Recognition of glutathione S-transferase U8 by a helical minibinder

The target was glutathione S-transferase U8 from Arabidopsis thaliana.

Target sequence: MNQEEHVKLLGLWGSPFSKRVEMVLKLKGIPYEYIEEDVYGNRSPMLLKYNPIHKKVPVLIHNGRSIAESLVIVEYIEDTWKTTHTILPQDPYERAMARFWAKYVDEKVMLAVKKACWGPESEREKEVKEAYEGLKCLEKELGDKLFFGGETIGFVDIAADFIGYWLGIFQEASGVTIMTAEEFPKLQRWSEDFVGNNFIKEVLPPKEKLVAVLKAMFGSVTSN

The site combined a group of target loops, bearing V39, Y40, R43 and H54 to V57, with a largely helical face bearing K114, K115, W118 and the nonpolar L210, L214, M217, F218 and V221. The binder was a helical protein of 76 residues.

Starting binder: MDKHKNDFKNILNLIEFNNGIVIDVEEVYEKIMEFDDAQEALEYLEEYLSSLLSIEKIEVYLYKLRKVVKKLLEEK

All structures and changes in binding described here were predicted, and none was measured. Each mutant of the binder was made from, and compared with, the best design so far, called the reference.

1. N18D and E27W changed an asparagine that touched target K114 and W118 and a glutamate salt-bridged to target R43. In this mutant, predicted binding was weaker than in the reference. No reliable pose emerged. Loss of the charge pair may have contributed, but neither mutation was tested alone.

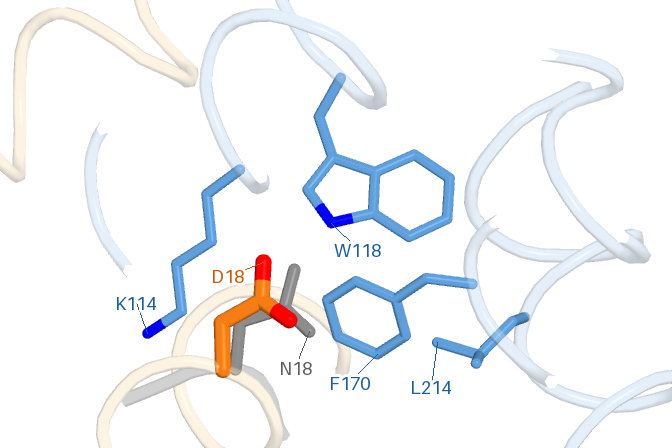
N18D near target K114 and W118, with the old side chain gray, the new one orange and target residues blue. These views use one predicted model apiece and draw its polar contacts as dashes; the discussion ignores those that don't recur across predictions.

2. G20D and V22Y altered loop residues whose backbones hydrogen-bonded to target V57 and K55, respectively, while K64F replaced a lysine lying against target F218 and V221. Placed in the reference, they shifted predicted binding very unfavorably. The binder could not be positioned with confidence; disturbed backbone pairing was one possible cause.

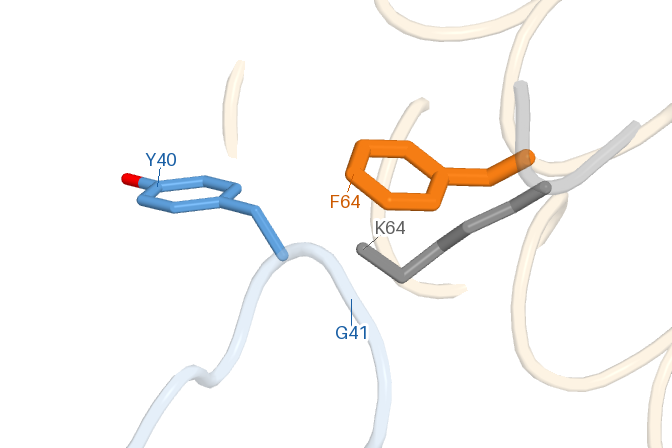
K64F with target Y40 and G41, the old binder overlaid on the new pose.

3. I21D replaced a loop isoleucine that rested against target K56. In short, much worse binding was predicted, with no dependable pose. Although aspartate can pair with lysine, the result suggested that this position needed nonpolar contact, perhaps with the lysine's hydrocarbon stem.

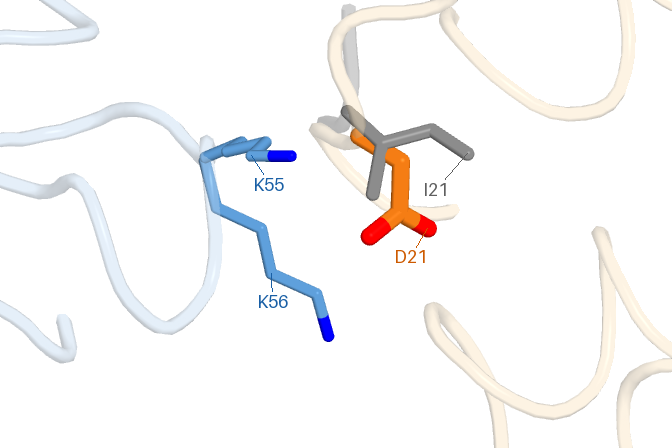
I21D beside target K55 and K56.

4. Two changes were made to the binder's first helix: L14M, where leucine met target M217, and N18F, where asparagine met target K114 and W118. The computed outcome for binding was a decline. The model was too uncertain to show which mutation was responsible.

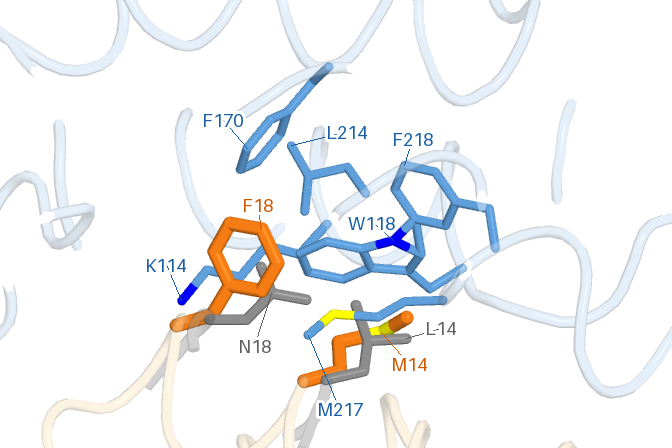
N18F and L14M among target K114, W118, M217 and F218.

5. E16W, L52S and L53D replaced a glutamate touching target V39, a leucine grazing target H54 to K56, and a leucine with no steady partner. In this mutant, predicted binding was slightly weaker. The tryptophan reached target L12, the serine hydrogen-bonded to target R43 and H54, and the aspartate paired with target K56. However, binder V22 traded its backbone bond with target K55 for one with R43, which may have offset those additions.

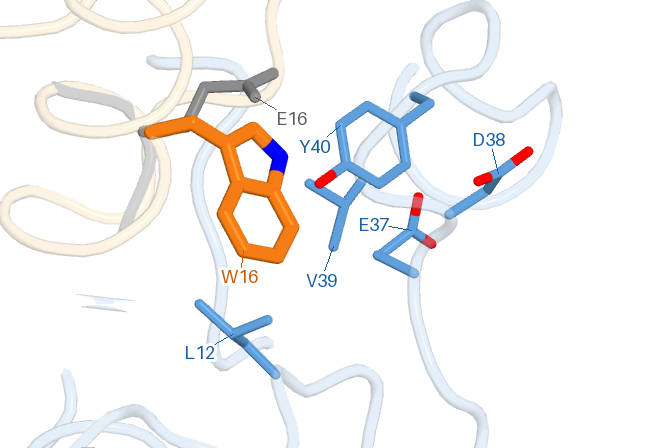
E16W near target L12, V39 and Y40.

6. G20S added a small side chain to the glycine whose backbone paired with target V57. Placed in the reference, it shifted predicted binding favorably, and this mutant became the reference. Serine kept the backbone bond, rested against target V57 and hydrogen-bonded to target S15. It probably suited the site by supplying a hydroxyl without crowding the paired backbones.

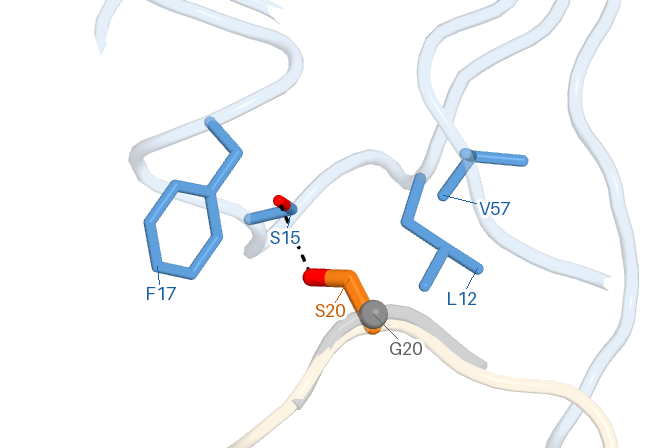
G20S with target L12, S15, F17 and V57.

7. N13F replaced an asparagine touching target M217, S20G removed the hydroxyl bonded to target S15, and K64D replaced the lysine beside target F218 and V221. The short verdict was much worse predicted binding. No trustworthy pose was found. Undoing the serine probably cost something, and a short aspartate would be a poor substitute for lysine's long stem on a nonpolar surface.

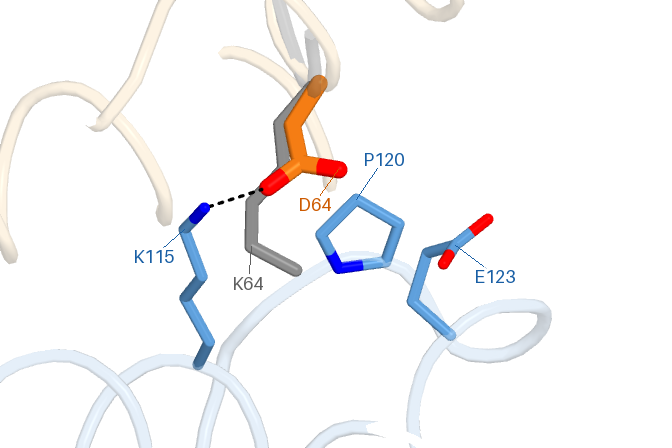
K64D with target K115, P120 and E123, the old binder overlaid on the new pose.

8. The binder received I11Y and I21Y, at isoleucines that contacted target V221 and K56, respectively. The outcome for predicted binding was a steep decline. The placement was uncertain, and this mutant alone could not show whether one ring or both were poorly accommodated.

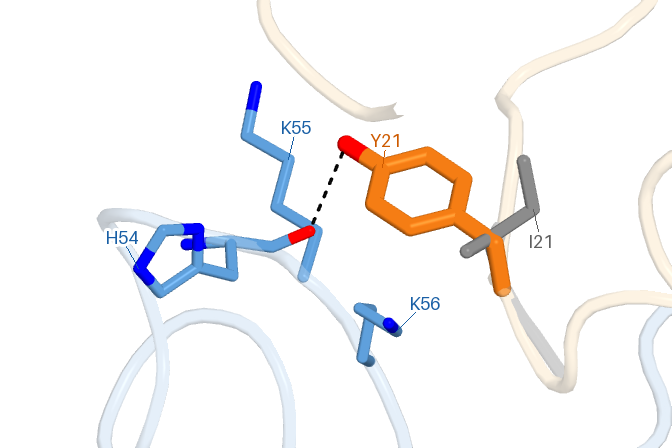
I21Y beside target H54, K55 and K56.

9. F17W enlarged a binder phenylalanine seated against target L210, L214 and M217. In this mutant, modelled binding was weaker than in the reference. Tryptophan reached target W13, G14 and V213 and hydrogen-bonded to target Y40, but left L214, while binder K64 lost target F218. The larger ring apparently fitted less well despite its wider reach.

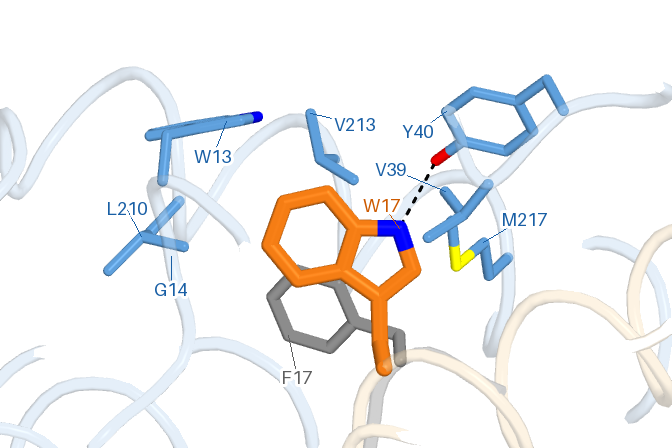
F17W among target W13, Y40, L210, V213 and M217.

10. N13V and Y61R changed residues that touched target M217 and brushed target W118, respectively. Alongside them, Y63T replaced a tyrosine that lay on target G119 and P120 and hydrogen-bonded to the backbone of W118 and G119. Together they shifted predicted binding very unfavorably, leaving no reliable pose. Threonine probably could not span the distance that tyrosine had, though its effect was not isolated.

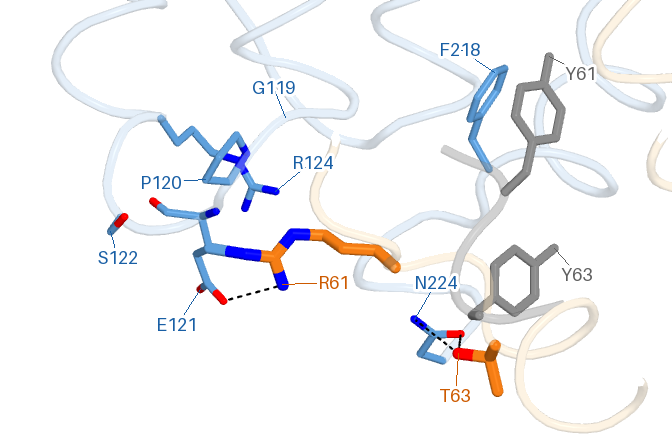
Y61R and Y63T with target G119, P120 and F218, the old binder overlaid on the new pose.

11. N13M, E16W and N18W altered the first helix where it touched target M217, skimmed V39 and Y40, and met K114 and W118, respectively. In brief, far poorer binding was predicted. All three side chains found additional partners, with binder W18 reaching target F162 and F170. Yet binder I11 lost target V221, binder L52 lost target K55, and binder Y63 lost its bond to the target W118 backbone, suggesting that the added bulk unseated other parts of the interface.

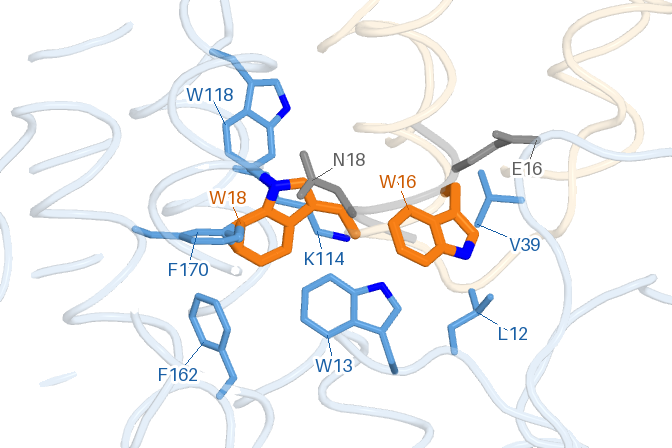
N18W and E16W with target L12, V39, W118, F162 and F170.

12. Two changes were made: N10W, at an asparagine hydrogen-bonded to target S220, and V25K, at a valine without lasting target contact. The computed outcome was a large decline in binding. With no dependable pose, the contacts offered no explanation.

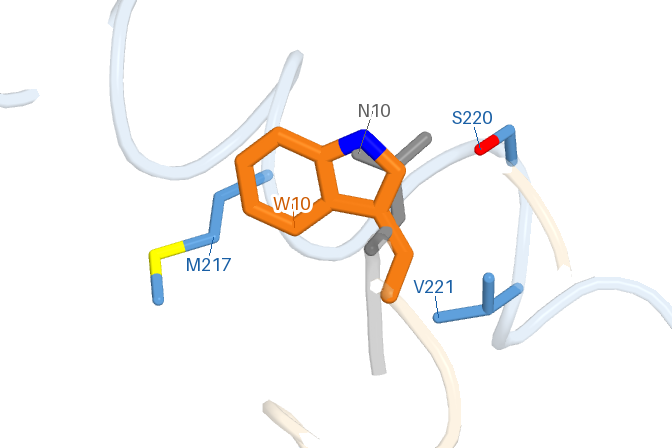
N10W near target M217, S220 and V221.

13. S20G, F35Y and Y63E replaced the serine bonded to target S15, a phenylalanine with no steady target partner, and the tyrosine lying on target G119 and P120. In this mutant, predicted binding was far weaker, and the pose was unresolved. Removing hydrogen-bonding side chains from two separate parts of the interface was a plausible cause.

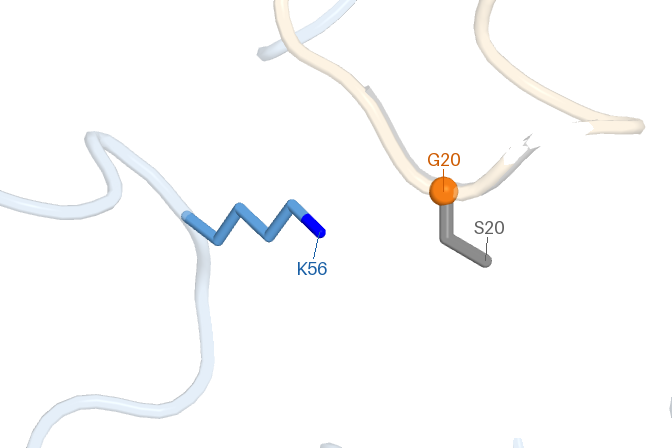
S20G with target K56, the old binder overlaid on the new pose.

14. N10Q lengthened the amide side chain that hydrogen-bonded to target S220. Placed in the reference, it left predicted binding about where it was, and it was not retained. Glutamine touched that serine without the hydrogen bond, binder N13 lost target M217, and binder K64 gained bonds to the backbone of target V221 and T222. The gains and losses seemingly cancelled.

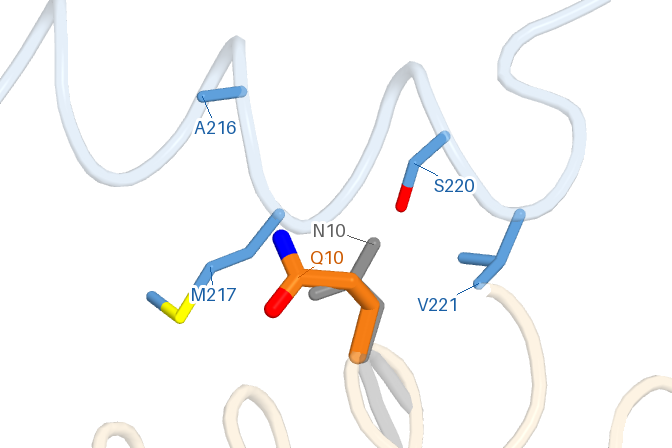
N10Q near target A216, M217, S220 and V221.

15. N13R and L14F replaced neighbors that both leaned on target M217. In short, slightly better binding was predicted, and both mutations joined G20S in the reference. The arginine made only glancing contact, whereas the phenylalanine kept target M217 and added W118 and F218. Aromatic packing was a plausible source of the gain, although the mutations were not separated.

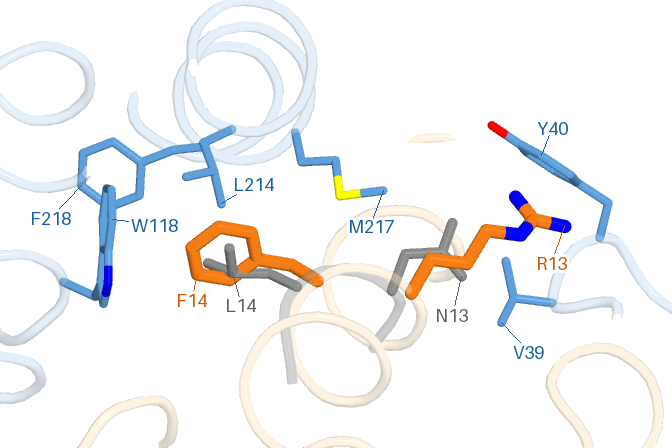
L14F and N13R with target V39, W118, M217 and F218.

16. The binder's loop received I21Y, at the isoleucine against target K56, and D24F, at an aspartate salt-bridged to target R43. The predicted outcome was a sharp decline in binding, without a credible pose. Phenylalanine could not preserve the salt bridge, and this second setback involving I21Y hinted that a ring fitted poorly there.

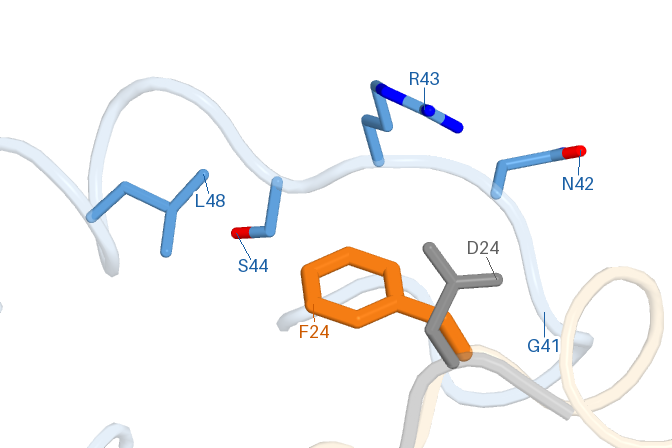
D24F near target N42, R43, S44 and L48.

17. N10L, V22Q and E56Y replaced the asparagine bonded to target S220, the valine that touched target L47 and paired with the K55 backbone, and a glutamate grazing target L111 and K115. In this mutant, computed binding was far weaker. The geometry was uncertain, but a polar glutamine may have been a poor partner for target L47.

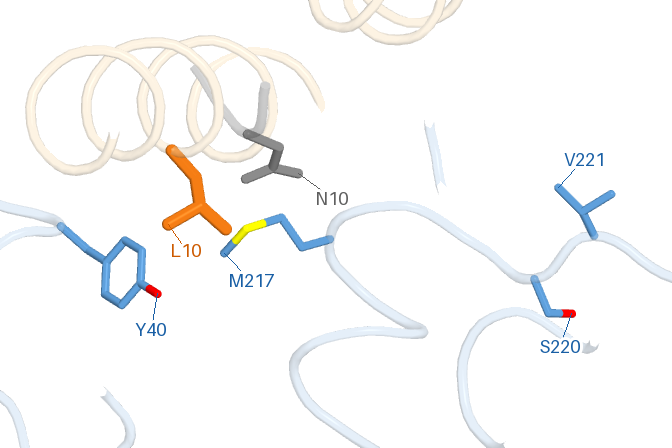
N10L with target Y40, M217, S220 and V221.

18. I21V trimmed one carbon from the side chain resting on target K56. Placed in the reference, it shifted predicted binding unfavorably. Valine still touched the lysine, but binder D24 lost its salt bridge to target R43, which gained one with binder E16, and binder K64 lost target F218. The cost may have come from these indirect rearrangements.

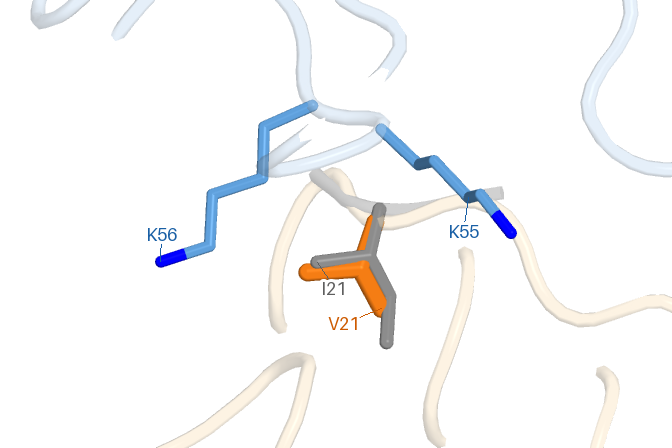
I21V beside target K55 and K56.

19. I11Y, I21V and I23A replaced isoleucines that touched target V221, touched target K56 and had no steady partner, respectively. The short verdict was better predicted binding, and all three entered the reference. Tyrosine spanned target F218 and V221, valine kept K56, and alanine brushed K55, while binder V22 gained target E37 and V57. Since I21V alone had been unfavorable, its companions apparently outweighed or removed its cost, perhaps through broader aromatic packing or a better-seated loop.

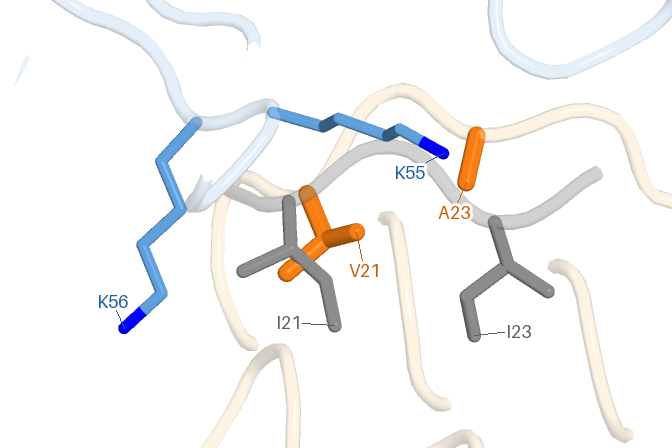
I21V and I23A beside target K55 and K56.

This last mutant was the best design overall. It carried I11Y, N13R, L14F, G20S, I21V and I23A, had a confidently modelled interface, and was predicted to bind far better than the starting binder.

Final binder: MDKHKNDFKNYLRFIEFNNSVVADVEEVYEKIMEFDDAQEALEYLEEYLSSLLSIEKIEVYLYKLRKVVKKLLEEK

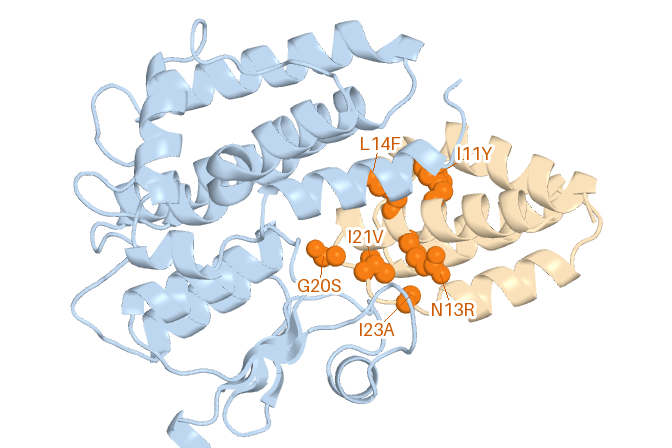
The final complex, with the target pale blue, the binder pale orange and side chains that differ from the start as orange spheres.

On the target's nonpolar face, the predictions favored aromatic side chains along the binder's first helix. Tyrosine at 11 covered target F218 and V221, and phenylalanine at 14 met target W118, L214, M217 and F218, though both arrived with other mutations. At binder position 17, against target L210 to M217, phenylalanine was preferred to tryptophan. The binder's fourth helix completed this side, with V60 on target K115 and W118, Y63 offering a ring and a hydroxyl to target W118 to P120, and the long K64 side chain on target F218 and V221.

At the target's loops, the predictions favored a compact binder segment paired with the backbone of target K55 and V57. Serine at binder position 20 gave the only gain traced to a single mutation. Position 21 suited a branched aliphatic residue, with valine succeeding only alongside I11Y and I23A. Binder V22 remained against target L47, and binder E27 supplied an acidic partner for target R43.

The predictions argued against aspartate at binder position 21 and, on the weaker evidence of combined mutations, against tyrosine there or replacement of binder N18, V22, Y63 or K64. They also disfavored bulky side chains that reached new partners while established packing and backbone hydrogen bonds were lost elsewhere.